# Nanobody variants against a bacterial dihydrolipoamide acyltransferase

A phenylalanine on one helix of the target marks this binding site, offering its ring to several nanobody side chains. The target is a bacterial dihydrolipoamide acyltransferase, and the sequence used may be a single domain of it.

Target sequence: MLKEGMNFTQSKVVKESETAAKVASGALEVFSTPMLIAFMESTAFTLAQKELGEGDTTVGISVNIKHLKANLIGDELTCTATLDKIEGKKLDFSVKVFHGETLVGEGEHSRFIVNEEKFLAKLKK

Starting nanobody: QLQLVESGGGLVQAGGSMRLSCAASRNISLFEMGWHRQAPGKQRELVAKIFVIIEEYADSVKGRFTISRDNTKNTVYLQMNSLKVEDTAVYYCAARYISETDSYWGQGTQVTVSS

Folding the sequences together gives this model.
């Protein structure tokens, strides 16, 4: 069951495919801001999904973050998401990414609880 | 309810490559998918697992093995490069719905690495 104050932490190693040069978000072979956001979103998504039964999931509705430090392919990054607020089906998270003790990025992310089948059906009408 | 079928195993020379596939009977996008292996006389051990974009590997295979998934085909892959005799084992596909402790298991596929 989802509860305010819950958190989840996961780590990943920066891949070549996640660099700005590879995702076309910049010229350098550094961890791209879009993939930093994907890492943050995946962490919040996983936190929520662990508490949801089969058939329910969450969809992202907003991201407001800062990318503060660059990282190279092979760097190990750690992300923590914290569930700050639950308003009905809306979930508000804070997210932070570290490389060792260095803050790489931080901000807020919101998701909405949906039933997978119903959500997709409405899009396909 | 979830059925997993491994394929792609067989005999390969040391230094060679092999790709294992695991076909799932339904959508696996909300499952943590993994590969485990069991060598003769040893306990089953984790080789690699993947959930969304997060991949984890056993130390013994880092840099040589790559796990991937294609959710549109309900399939998980294990690309095995620079194979060693020590990699000889039965390889099992596993799936665990992320909120649960129990896993579904395939029947396994034999990988034999000869010197």
């Amino acid at each position: 069951m989802l509860k305010e104050g819950m958190n989840f932490t996961q780590s990943k190693v920066v891949k070549e495919s996640e660099t700005a040069a590879k995702v076309a978000s910049g010229a350098l072979e550094v961890f791209s801001t879009p993939m930093l956001i994907a890492f943050m979103e995946s962490t919040a998504f996983t936190l929520a999904q662990k508490e949801l039964g089969e058939g329910d999931t969450t969809v992202g509705i907003s991201v407001n973050i800062k990318h503060l430090k660059a990282n190279l392919i092979g760097d190990e990054l750690t992300c923590t998401a914290t569930l700050d607020k639950i308003e009905g089906k809306k979930l508000d998270f804070s997210v932070k990414v570290f490389h060792g003790e260095t803050l790489v990025g931080e901000g807020e992310h919101s998701r909405f609880i949906v039933n997978e089948e119903k959500f997709l059906a409405k899009l396909k009408k | 309810q979830l059925q997993l079928v491994e394929s792609g195993g067989g005999l390969v020379q040391a230094g060679g490559s092999m790709r294992l596939s695991c076909a799932a009977s339904r959508n696996i996008s909300l499952f943590e998918m993994g590969w485990h292996r069991q060598a003769p006389g040893k306990q089953r051990e984790l080789v690699a697992k993947i959930f969304v974009i997060i991949e984890e590997y056993a130390d013994s295979v880092k840099g040589r093995f790559t796990i991937s998934r294609d959710n549109t085909k309900n399939t998980v892959y294990l690309q095995m490069n620079s194979l060693k005799v020590e990699d000889t084992a039965v390889y099992y596909c596993a799936a665990r719905y992320i909120s649960e402790t129990d896993s579904y298991w395939g029947q396994g596929t034999q990988v034999t690495v000869s010197s």

Numbering is sequential along each chain and follows no antibody scheme. All structures and outcomes are computational predictions, with no experimental measurement behind them.

The phenylalanine is target F45, met at the start by F51 and V52 of the binder's CDR2. In the same loop, I53 and I54 rest against target K12 and F39, and E55 pairs with target K15. CDR3 lies along target Q49, K50, G53 and E54, while CDR1 reaches Q49 and E54. Each variant is made from, and compared with, the current lead, initially the starting nanobody.

## CDR2 at the helix face

V to L at position 52 raises predicted affinity. The binder's valine touches only target F45, whereas leucine keeps that contact and extends to S42, about one helical turn away. Binder Y97 meanwhile stops resting against target G53. The longer reach along the helix probably accounts for the gain, and this variant becomes the current lead.

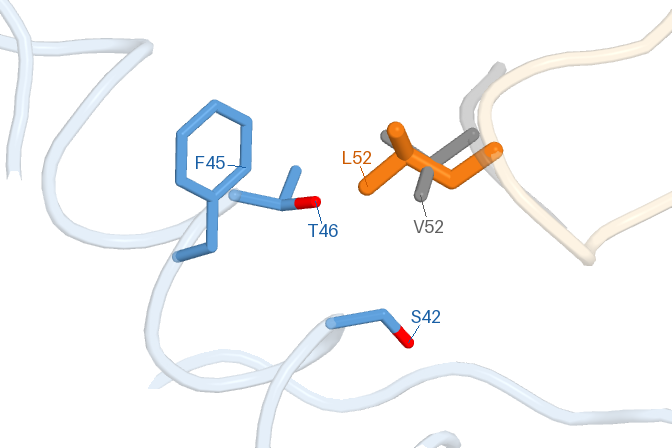
V to L at position 52, with the old side chain in gray, the new one in orange, and target S42, F45 and T46 in blue. These views use one predicted model apiece and draw its polar contacts as dashes; the text counts only contacts that most of the models share.

## CDR3 at the helix end and CDR2 at the strand

With S to D at position 99, the modelled interaction gets much weaker. In the current lead, binder S99 lies against target K50 and hydrogen-bonds to the backbone of target L52. The variant has no reliable pose, so its contacts are unknown. Aspartate might seem suited to a neighboring lysine, but its larger, charged group may fit poorly so close to the target backbone.

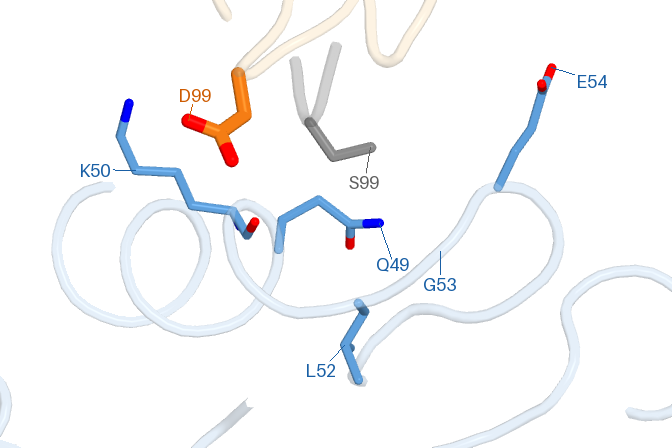
S to D at position 99, beside target K50, L52 and E54.

I to F at position 98 lowers predicted affinity sharply. The binder's isoleucine sits against target Q49, and with phenylalanine the nanobody cannot be placed with confidence. Both residues are hydrophobic, which suggests that shape matters here and that a broad, rigid ring cannot stand in for a branched aliphatic group.

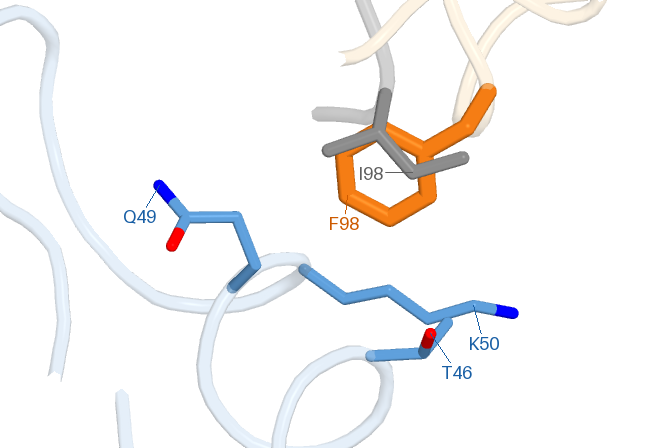
I to F at position 98, with target T46, Q49 and K50.

I to Y at position 98 also makes the modelled interaction far weaker. No dependable arrangement replaces the isoleucine's contact with target Q49. A hydroxyl could in principle bond to the glutamine, but it does not appear to make an aromatic ring acceptable.

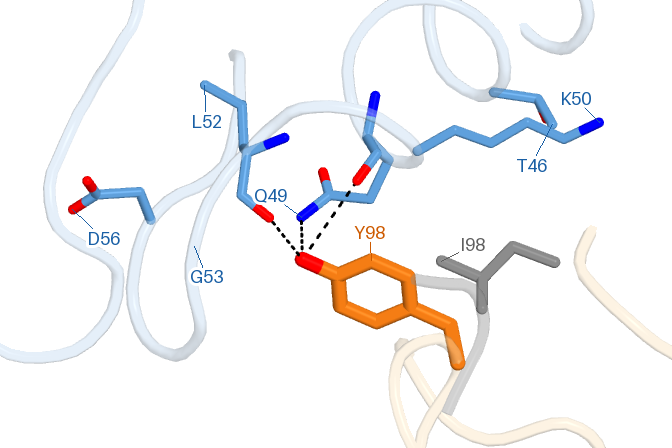
I to Y at position 98, among target residues including Q49, K50 and D56.

After S to P at position 99, predicted affinity falls steeply. Proline still touches target K50 but lacks the serine's hydrogen bond to the backbone of target L52. It has neither a hydroxyl nor a backbone NH, and its ring may also force CDR3 into a less suitable conformation.

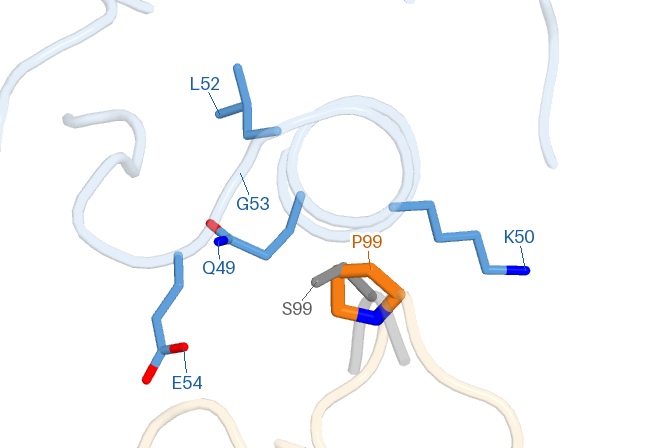
S to P at position 99, near target Q49, K50 and L52.

I to Y at position 54 greatly weakens the modelled interaction. Binder I54 nestles against target Q10 and K12 on a strand and F39 on the helix. The tyrosine variant yields no trustworthy pose, possibly because the ring is too large for the place where strand and helix meet.

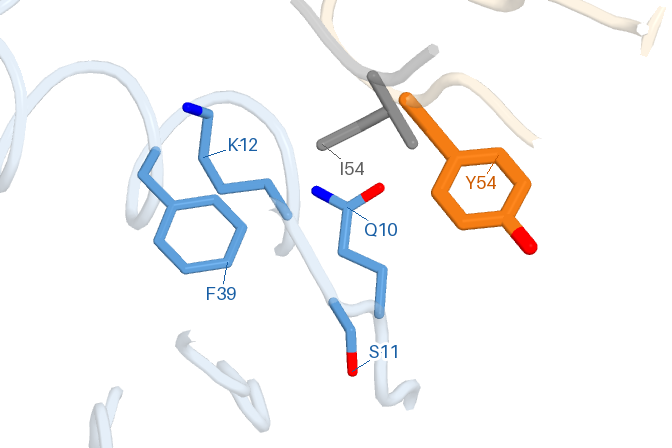
I to Y at position 54, with target Q10, S11, K12 and F39.

For S to T at position 99, predicted affinity falls, though less than with aspartate or proline. Threonine keeps the contact with target K50, but the hydrogen bond to the target L52 backbone disappears and binder Y97 no longer rests on target E54. Since threonine retains a hydroxyl, its extra methyl group may be enough to shift the loop.

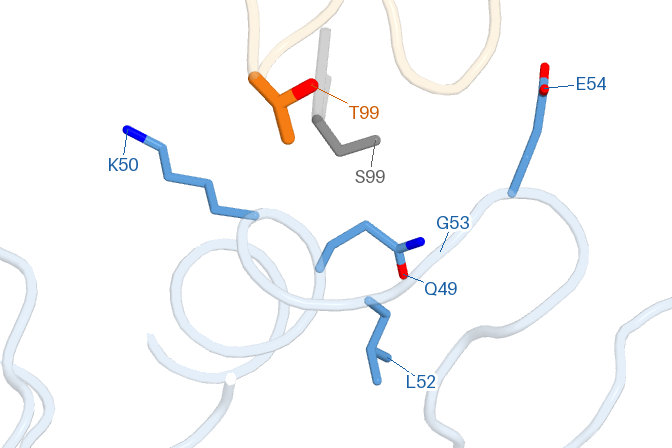
S to T at position 99, alongside target K50, L52 and E54.

## Around the target's charged loops

R to E at position 26 makes the modelled interaction weaker. The CDR1 arginine forms a salt bridge with target E54, while glutamate finds no lasting partner, and binder Y97 also loses its contact with E54. Repulsion between the two carboxylates is a plausible cause.

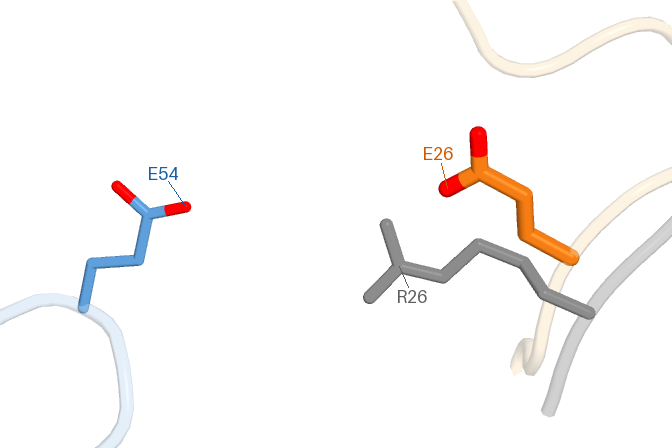
R to E at position 26, with target E54.

Predicted affinity drops a long way with E to Y at position 55. Binder E55 forms a salt bridge with target K15, which a neutral tyrosine cannot reproduce, and the variant has no well-defined binding mode. The charge pair may help anchor CDR2, although this mutation does not separate lost charge from added bulk.

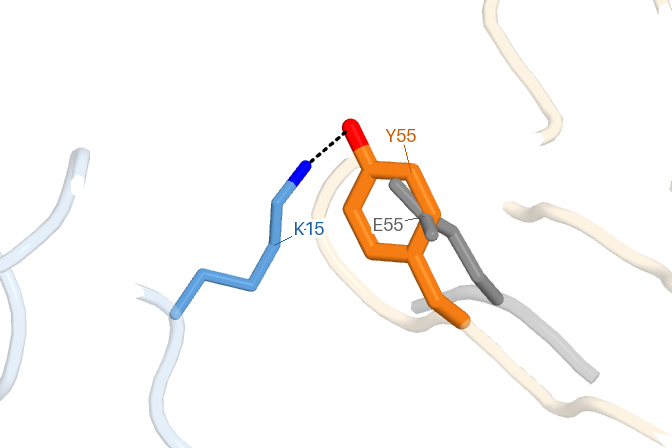
E to Y at position 55, with target K15.

S to I at position 99 leaves the modelled interaction much weaker. Serine's contacts with target K50 and the L52 backbone give way to a complex too uncertain to interpret. Isoleucine is branched like threonine but larger and wholly nonpolar, so the result fits a preference for a small polar residue.

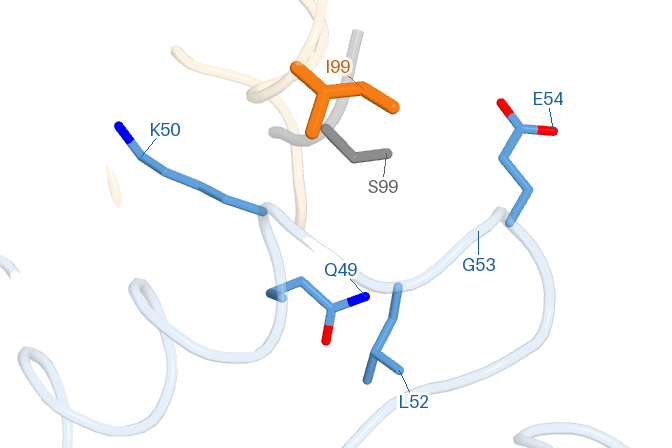
S to I at position 99, next to target K50, L52 and G53.

With Y to R at position 97, predicted affinity rises. Tyrosine lies against target E54, and arginine keeps that contact while adding a salt bridge to it. Binder R26 loses its own bridge to E54, so the glutamate in effect changes partners. A flexible, polar side chain may suit this acidic loop better than an aromatic ring, but the exchange does not establish that the new bridge causes the gain. This variant becomes the current lead, carrying binder L52 and R97.

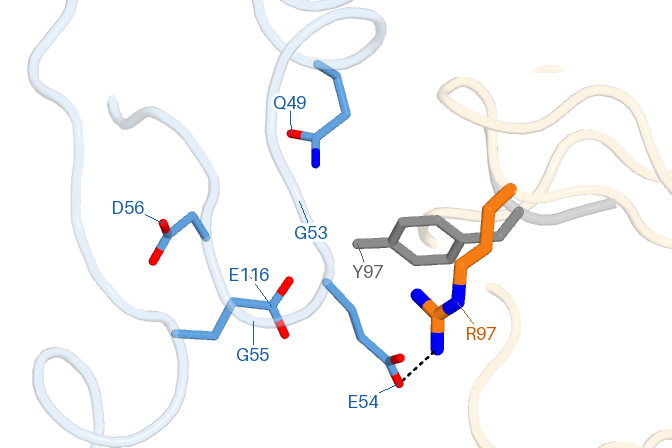
Y to R at position 97, among target residues including Q49, E54, D56 and E116.

## CDR2 around target F45

F to L at position 51 weakens the modelled interaction. The binder's phenylalanine covers target F45 and T46, whereas leucine only grazes T46. The smaller side chain seems unable to span this part of the helix, and it gives up the contact between aromatic residues.

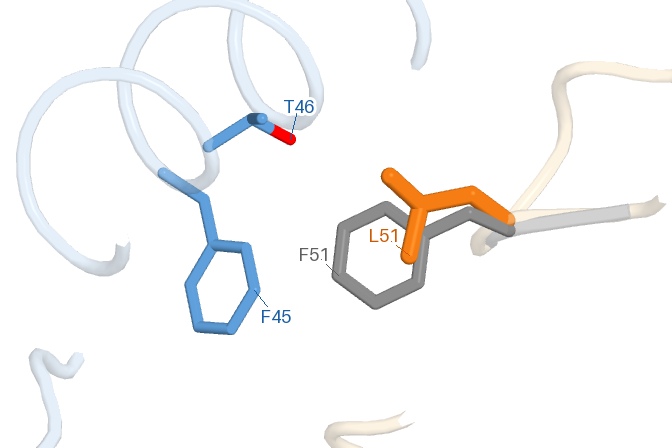
F to L at position 51, with target F45 and T46.

L to N at position 52 strengthens the modelled interaction. Leucine touches target S42 and F45; asparagine stays against F45 and makes a hydrogen bond to S42. Elsewhere, binder R26 regains its salt bridge with target E54, and binder I53 loses contact with target M35 and A38. Asparagine has roughly leucine's reach, and its amide is probably a better match for the serine hydroxyl. The variant becomes the current lead, with binder N52 and R97.

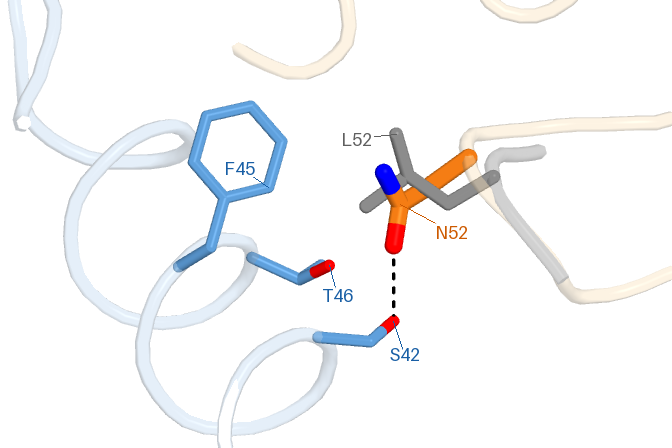
L to N at position 52, facing target S42, F45 and T46.

## CDR1 and CDR3 from target Q49 to E54

R to Y at position 26 leaves predicted affinity about the same, and the current lead is retained. The salt bridge with target E54 is lost, and tyrosine makes no persistent contact in its place. That bridge apparently contributes little, at least with binder R97 available to pair with E54.

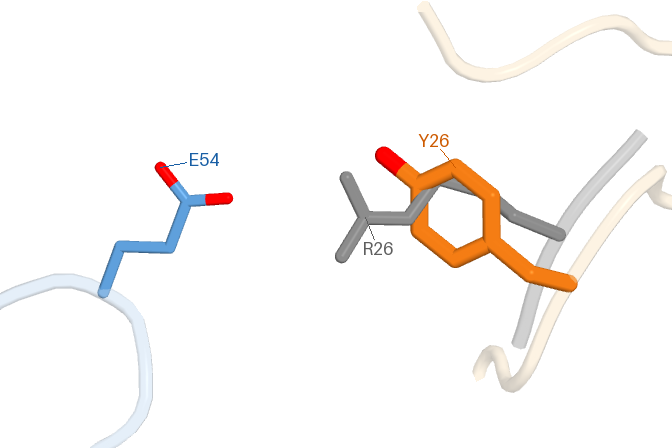
R to Y at position 26, with target E54.

The modelled interaction is likewise little changed by R to K at position 26, so arginine stays. Lysine preserves the positive charge but does not hold on to target E54. Of the replacements tried here, only glutamate is harmful, which points more to its negative charge than to the missing bridge, although it is tested in an earlier lead.

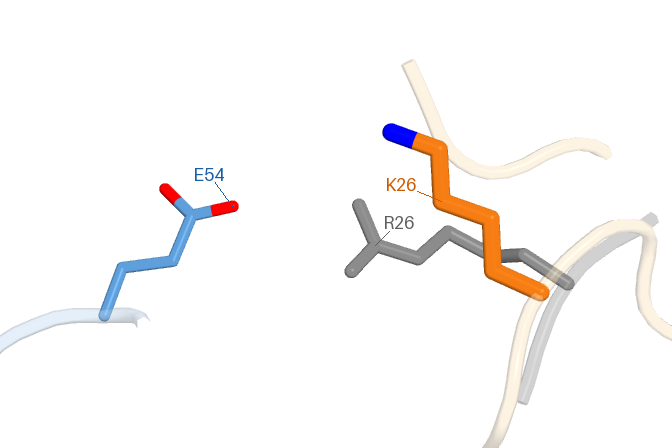
R to K at position 26, with target E54.

With R to N at position 97, predicted affinity holds roughly steady, and the mutation is not carried forward. Arginine rests against target E54 and forms a salt bridge with it, while asparagine has no consistent target contact. The contacts do not explain this tolerance. The earlier gain at this position may owe as much to removing tyrosine as to adding a charge.

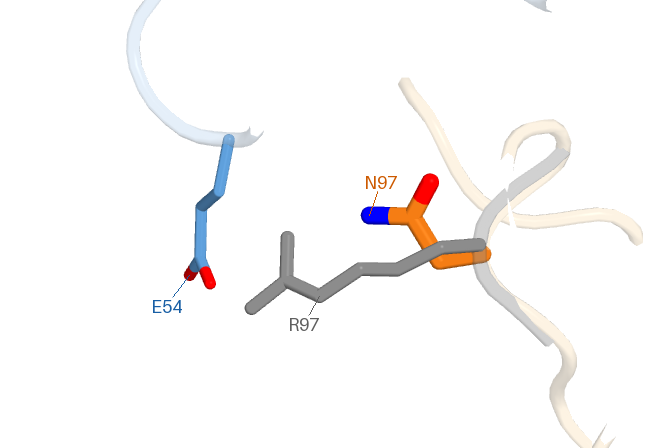
R to N at position 97, with target E54.

I to T at position 98 brings a large fall in predicted affinity. Isoleucine lies against target Q49 and K50 in the current lead; threonine keeps the K50 contact and hydrogen-bonds to the Q49 backbone. The new bond apparently cannot make up for the lost nonpolar surface. Together with the aromatic variants, this suggests that the position needs both hydrophobicity and a shape close to isoleucine's.

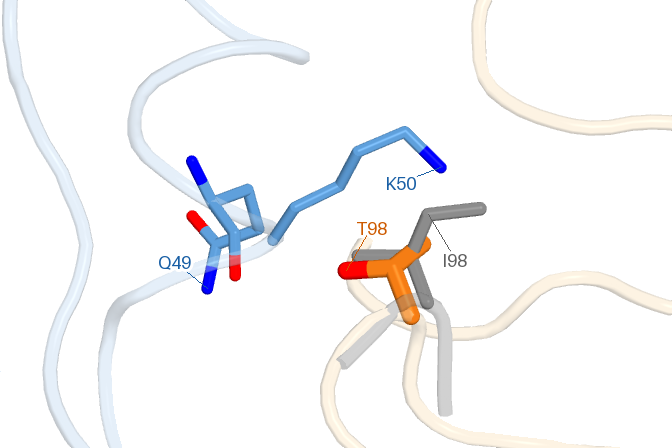
I to T at position 98, with target Q49 and K50.

## The whole interface

The best design of the series differs from the start by V to N at position 52, reached through leucine, and Y to R at position 97. Its modelled interaction is far stronger than that of the starting nanobody, and its interface is predicted with moderate confidence.

Final nanobody: QLQLVESGGGLVQAGGSMRLSCAASRNISLFEMGWHRQAPGKQRELVAKIFNIIEEYADSVKGRFTISRDNTKNTVYLQMNSLKVEDTAVYYCAARRISETDSYWGQGTQVTVSS

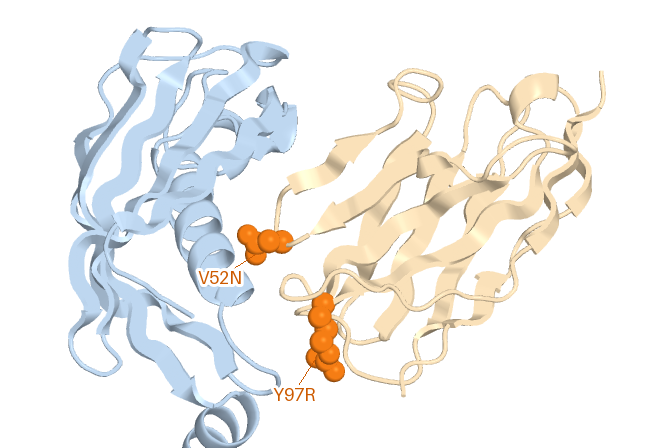
The final complex, with the target in pale blue, the binder in pale orange, and side chains that differ from the start as orange spheres.

The predictions favor a binder whose CDR2 fits closely to the target helix and the neighboring strand. That means an aromatic F51 over target F45 and T46, and a residue at position 52 that reaches target S42, preferably asparagine with its hydrogen bond. It also means an aliphatic I54 against target Q10, K12 and F39, and an acidic E55 opposite target K15. Binder L30 and I53 add nonpolar contacts, but no variant tests them.

In CDR3, the predictions favor isoleucine at position 98 against target Q49 and K50, and a small serine at position 99. The serine's hydrogen bond to the target backbone is absent from the final model, so its size may matter more than that bond. The binder positions facing target E54 are more permissive: arginine and asparagine serve about equally at 97, as do arginine, lysine and tyrosine at 26.

On the same computed evidence, the binder should avoid glutamate at 26, leucine at 51, tyrosine at 54 or 55, aromatic residues or threonine at 98, and proline or bulkier side chains at 99. Valine at 52 and tyrosine at 97 are also less favored than their replacements.